A tryptophan surrounded by tyrosines marks this site on the bacterial peptide methionine sulfoxide reductase MsrA, an enzyme that repairs oxidized methionine.

Target sequence: MNTCDIPGLGLRVSPDQVPNPLLDVPTADDRGEAVLAGGCFWCTEAVFRRLQGVTEVQPGYAGGAADAANYKAVCSGSTGHAEVIRILYDPAVISFGQLLKVFFAVAHNPTQKDRQGNDVGTQYRSAIFPLDDAQSAVAANYLRQLEAAQAFASPIVTTIEPLETFFVAESYHHNYAELNPGQGYIQFVSMPKVGKLESYFADKLKD

Starting 66-residue minibinder: QIFFKTFKGYTVEEVIEIMVEAVEERIEEGILAVTFNLVDEEGRLYHIFAYVNEDGEIEVEINLLQ

Predicted starting complex, target first:
Amino acid sequence: MNTCDIPGLGLRVSPDQVPNPLLDVPTADDRGEAVLAGGCFWCTEAVFRRLQGVTEVQPGYAGGAADAANYKAVCSGSTGHAEVIRILYDPAVISFGQLLKVFFAVAHNPTQKDRQGNDVGTQYRSAIFPLDDAQSAVAANYLRQLEAAQAFASPIVTTIEPLETFFVAESYHHNYAELNPGQGYIQFVSMPKVGKLESYFADKLKD
Amino acid sequence: QIFFKTFKGYTVEEVIEIMVEAVEERIEEGILAVTFNLVDEEGRLYHIFAYVNEDGEIEVEINLLQ
Repeated sequence: MNTCDIPGLGLRVSPDQVPNPLLDVPTADDRGEAVLAGGCFWCTEAVFRRLQGVTEVQPGYAGGAADAANYKAVCSGSTGHAEVIRILYDPAVISFGQLLKVFFAVAHNPTQKDRQGNDVGTQYRSAIFPLDDAQSAVAANYLRQLEAAQAFASPIVTTIEPLETFFVAESYHHNYAELNPGQGYIQFVSMPKVGKLESYFADKLKD
Repeated sequence: QIFFKTFKGYTVEEVIEIMVEAVEERIEEGILAVTFNLVDEEGRLYHIFAYVNEDGEIEVEINLLQ
């Protein structure tokens, strides 16, 4: 039995088994934007804020209606919203495909339908919300690549969903892990994912 | 067993008991923690995290969000 199996820790696979994407978005613009759902946005925010080239990470909601884009409503699991992060990044430093590698390798477990660890509900689903056809093609190809490589012991359940609107989350959610390091959820659920990032992507971190 | 719901009429002690029972019901399945959100009678929003600590005891953490 593995020691310290804390629910919500994420992947059961070694990040070394997650390959580089074969198809990636060309660097055509000075600014990139990505919207990803990988469970509790406190956790995904904490991971992606650490990456060199990521200039901003915003927790939010996507997939549901505007009038349900608030934490209380989304917590019901019935709104269609996922908890997401919006990532603003410099594509000259880190690509969309490289963001997806981090997403699958360390940020969440993509084999859990409508949950992430002990966070149960459709709001915690694994999903990619492409901003354009190029991102959609890269995401679809990377999912096929990961399945063909058998990168995970169980089927990947990540959905590719149209992005209609990203709704920024309430201010008390922003930078939550950094502002609340003493909370048990942060220590036992969020920070182990940051620890995996630090172990396997040391060359990609901010100073 | 664990779901987001308003717990009107419950004391803090009753919420803690519910969360402890939720973890106890799931330990046999290898699940060592549960997460829950609660809105009290005054509309205050809490994040609740119950987990099996390193001593094998169940801890319940209740944090006010708003």

The tryptophan is target W42, and the binder faces it with a three-stranded sheet and an adjoining loop. Nothing here is measured: structures and binding effects alike are computed predictions. Each variant is built on and compared with the best design so far, called the reference.

## Variant 1

Q: Binder F4 rests on target C75, and binder E61 hydrogen-bonds to the backbone of target G184. Is F4->P/E61->I predicted to be affinity-enhancing, affinity-reducing or neutral?

A: Strongly affinity-reducing, in the prediction. No reliable binding pose emerges. Isoleucine cannot make glutamate's hydrogen bond, though the proline may also contribute.

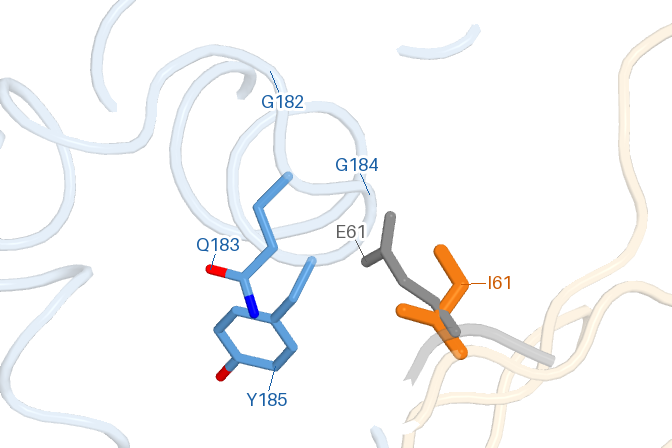
Binder E61->I near target Q183, G184 and Y185, with the old side chain gray, the new one orange and target residues blue. These views use one predicted model apiece and draw its polar contacts as dashes; only those that persist from model to model count as bonds in the text.

## Variant 2

Q: Binder F4 touches target C75, while binder L65 nestles among target W42, Y71, Y172 and Y176. Would binding be better or worse after the loop edits F4->L/L65->V?

A: Far worse, as modelled, with no dependable placement. Valine may be too short for that aromatic pocket, but its effect is not isolated.

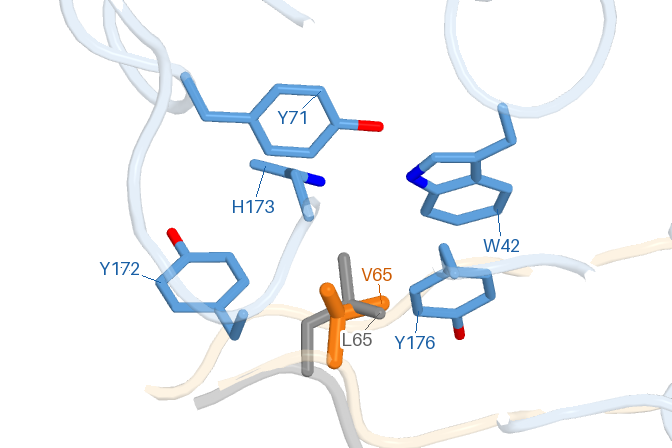
Binder L65->V among target W42, Y71, Y172 and Y176.

## Variant 3

Q: On the binder's first strand, N37 hydrogen-bonds to target Y71 and touches C75; on its second, F49 covers target G184, Y185 and V189. Is N37->R/F49->V likely to make the binder stickier?

A: No, it is predicted to be much less sticky, and its position is uncertain. Arginine may crowd a small polar site, while valine may leave a gap.

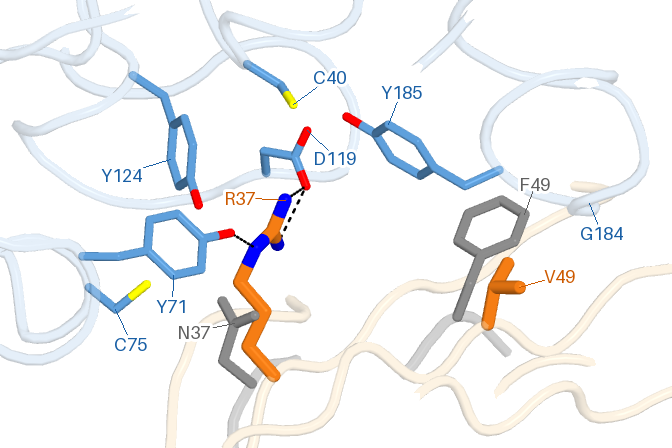
Binder N37->R/F49->V with target Y71, C75, G184 and Y185.

## Variant 4

Q: Binder T35, on the first strand, hydrogen-bonds to target D119, and binder G43, on the second, has a backbone hydrogen bond with target K72. How would you classify T35->P/G43->D?

A: Affinity-enhancing, by prediction, so this becomes the reference. Binder P35 lies against target N118, D119 and Y185, and binder D43 keeps the backbone bond. Proline's compact ring may fit better, and aspartate may attract the lysine.

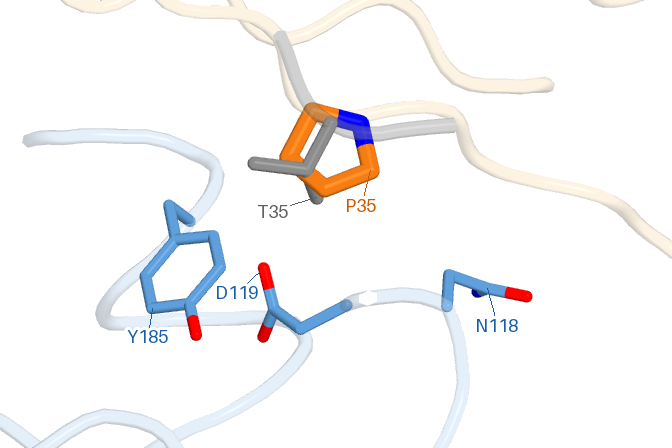
Binder T35->P beside target N118, D119 and Y185.

## Variant 5

Q: Binder loop residue I31 grazes target N118, and binder F49 now covers target G184, Y185, F188 and V189. Better or worse after I31->L/F49->Y?

A: Worse, the prediction suggests. Binder L31 remains peripheral, while Y49 loses contact with target F188. The added hydroxyl may shift the ring on this largely nonpolar patch.

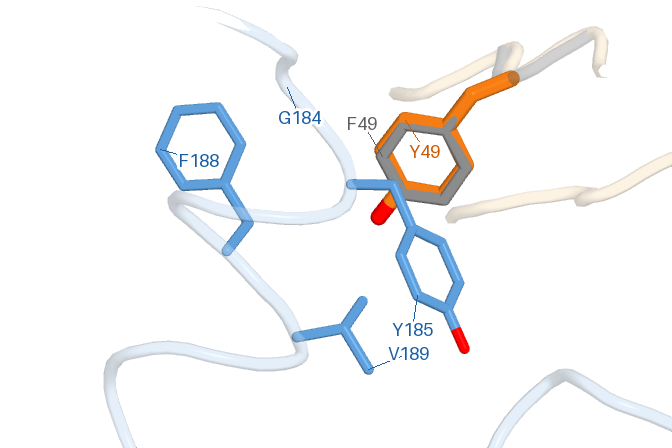
Binder F49->Y with target G184, Y185, F188 and V189.

## Variant 6

Q: Binder F49 sits on that same patch, and the binder's terminal Q66 leans on target Y172. Is F49->L/Q66->W likely to be stickier?

A: No, far less sticky is the expectation, and no convincing complex forms. Leucine may not replace a flat ring, or tryptophan may be too bulky.

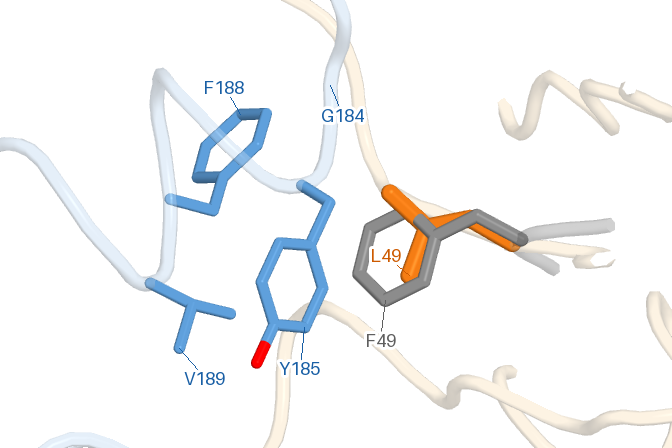
Binder F49->L with target G184, Y185, F188 and V189.

## Variant 7

Q: Binder A33, on the first strand, has a backbone hydrogen bond with target N118 and touches F188. Binder D43 has its backbone bond with target K72. Does A33->R/D43->N enhance affinity, reduce it or leave it alone?

A: It sharply reduces predicted affinity, leaving no trustworthy pose. Arginine may be too long here, and asparagine removes a negative charge near the lysine.

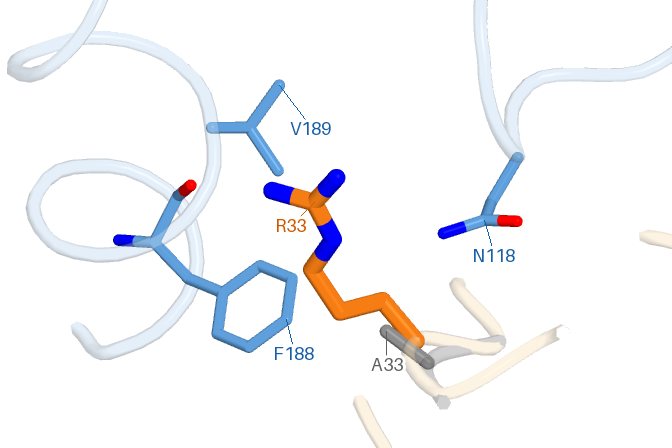
Binder A33->R, laid onto the reference pose, near target N118, F188 and V189.

## Variant 8

Q: In the current reference, neither binder F4 nor R26, in the binder's helix, touches the target consistently. Would F4->N/R26->A bind better or worse?

A: Worse, as computed. Binder N4 reaches target S76 and hydrogen-bonds to the backbone of target V120, while binder A26 makes no lasting contact. These contacts do not explain the decline.

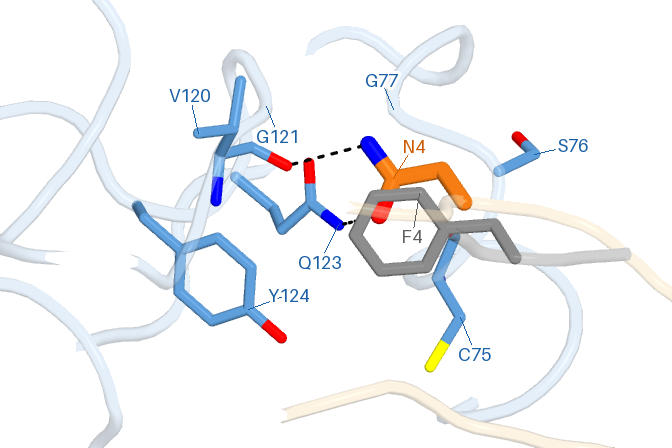
Binder F4->N near target C75, S76 and V120.

## Variant 9

Q: Binder R26 has no regular target partner, while binder N37 hydrogen-bonds to target Y71 and touches C75. Is R26->N/N37->D likely to add stickiness?

A: No, it is predicted to be less sticky. Binder D37 keeps those contacts and N26 gains none. A partly buried charge or a less stable helix could be the cost.

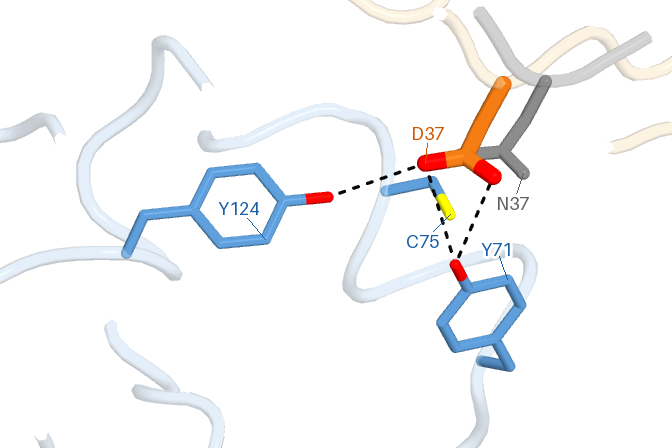
Binder N37->D with target Y71, C75 and Y124.

## Variant 10

Q: Binder F4 lacks a consistent contact, and binder L45, on the second strand, presses against target Y71 and K72. Is F4->Q/L45->P enhancing, reducing or neutral?

A: Affinity-enhancing in the model, and both edits carry forward. Binder Q4 stays unengaged, and P45 only brushes target Y71 and Y172. Binder N37 gains a hydrogen bond to target Y124, although binder D43 loses its backbone bond and Q66 leaves target Y172. The sheet may settle into a more favorable position.

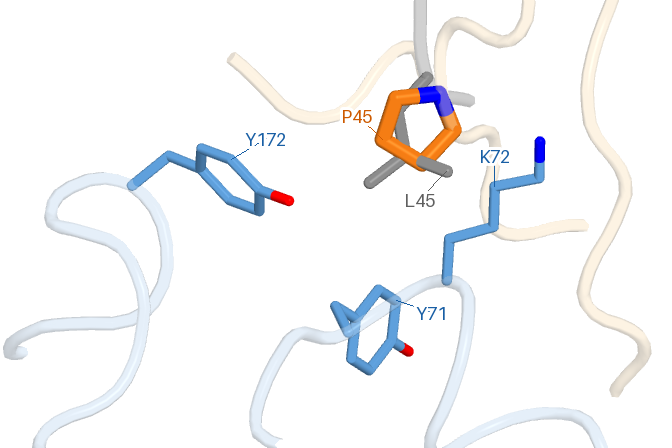
Binder L45->P near target Y71, K72 and Y172.

## Variant 11

Q: Binder A33 meets target N118 and F188, while its strand neighbor V34 has no stable contact. Would binding be better or worse after A33->H/V34->L?

A: Better, by prediction, making this the reference. Binder H33 keeps alanine's contacts and adds a hydrogen bond to target N118, which binder L34 now touches too. Either edit, or both, may help by engaging that asparagine.

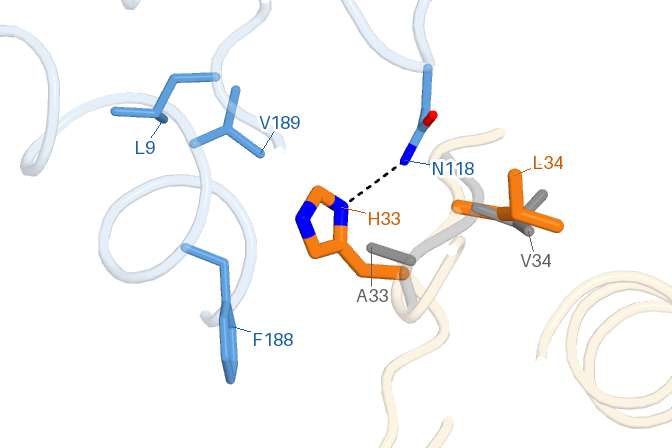
Binder A33->H/V34->L with target L9, N118 and F188.

## Variant 12

Q: Binder N37 hydrogen-bonds to target Y71 and Y124, and binder F49 lies on the target helix bearing Y185. Is N37->I/F49->W likely to be stickier?

A: No, it is modelled as far less sticky, without a settled pose. Isoleucine cannot supply those hydrogen bonds, and tryptophan may overfill the phenylalanine's space.

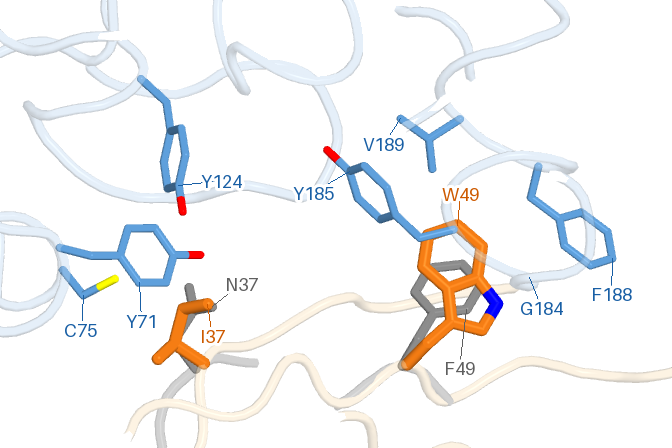
Binder N37->I/F49->W, laid onto the reference pose, with target Y71, Y124, Y185 and F188.

## Variant 13

Q: Binder loop residue F7 makes no persistent contact, and V39, on the first strand, touches target K72. How would you classify F7->L/V39->I?

A: About neutral for predicted affinity, so the reference stands. Binder I39 still touches target K72 and binder L7 stays uninvolved, as one might expect of conservative swaps.

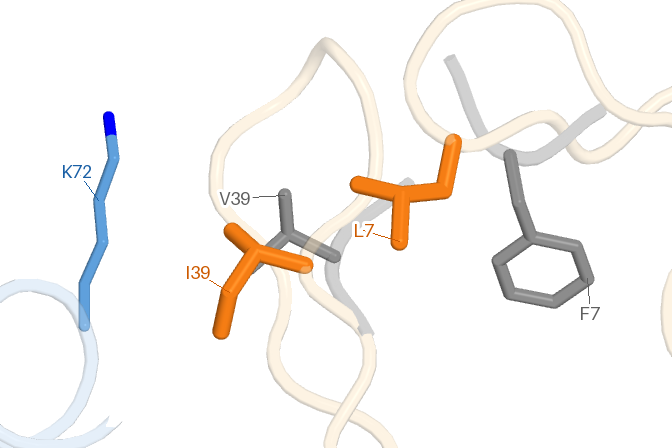
Binder F7->L/V39->I with target K72.

## Variant 14

Q: Binder H47, on the second strand, contacts target W42 and Y185, and binder L65 occupies the aromatic pocket. Better or worse after H47->F/L65->I?

A: Much worse, as predicted. Binder F47 keeps histidine's partners, but I65 misses target Y176. Binder H33, P35 and N37 lose target F188, Y185 and Y124, respectively, while binder P45, Y51 and L64 gain target K72, G184 and Y172. The altered shapes may tilt the sheet at the first strand's expense.

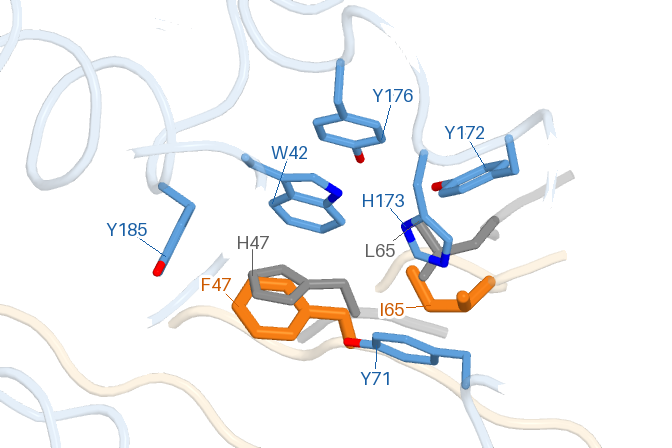
Binder H47->F/L65->I among target W42, Y71, Y172, Y176 and Y185.

## Variant 15

Q: Binder L34 touches target N118, and binder P35 fits against target N118, D119 and Y185. Is L34->Y/P35->Y likely to make the binder stickier?

A: No, it is expected to be far less sticky. Binder Y34 has no lasting contact, and Y35 meets target D119 and hydrogen-bonds to target Y124. Binder N37 loses its own bond to that tyrosine, and binder H33 leaves target F188. The large rings may displace the strand.

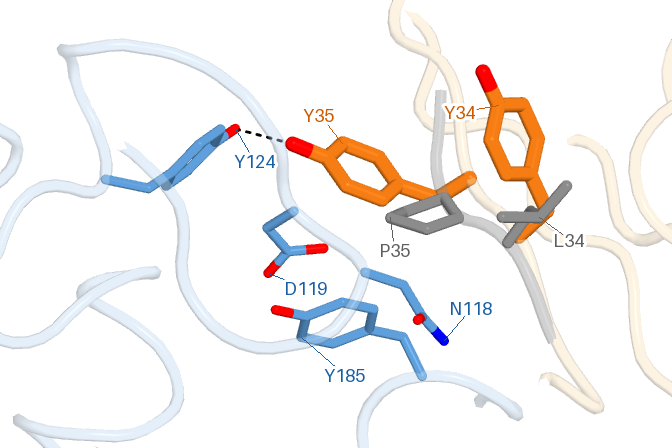
Binder L34->Y/P35->Y with target N118, D119, Y124 and Y185.

## What the target wants

The best design is variant 11, predicted to bind far better than the start. It carries F4->Q/A33->H/V34->L/T35->P/G43->D/L45->P.

Final sequence: QIFQKTFKGYTVEEVIEIMVEAVEERIEEGILHLPFNLVDEEDRPYHIFAYVNEDGEIEVEINLLQ

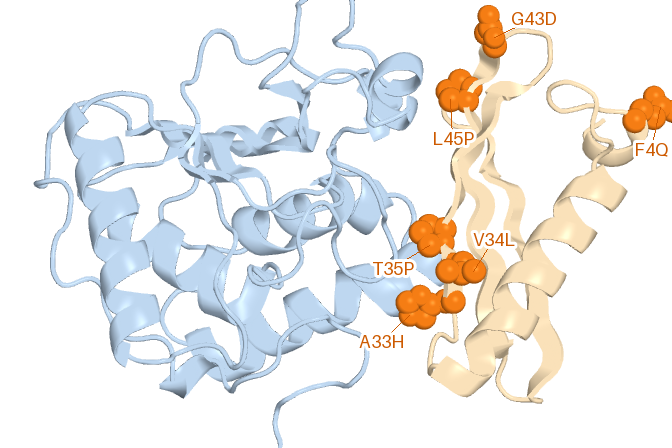
The whole final complex, with the target pale blue, the binder pale orange and side chains that differ from the start as orange spheres.

The predictions favor closely fitted side chains on the target's aromatic surface: binder H47 against target W42 and Y185, binder F49 across target G184, Y185, F188 and V189, and binder L65 among target W42, Y71, Y172 and Y176. Along the binder's first strand, they favor histidine at 33 and leucine at 34 around target N118, a compact proline at 35, and a neutral amide at 37 that hydrogen-bonds to target Y71 and Y124.

Acidic residues complete the modelled interface: binder D43 forms a salt bridge with target K72, and binder E61 hydrogen-bonds to the backbone of target G184. Binder position 39 appears to accept valine or isoleucine.

The predictions disfavor variants with valine, leucine, tyrosine or tryptophan at binder position 49, beta-branched residues at 65, charged residues or isoleucine at 37, arginine at 33, or tyrosines at 34 and 35. Because the edits come in pairs, each of these preferences is an inference, best supported at positions 37, 49 and 65, where different replacements point the same way.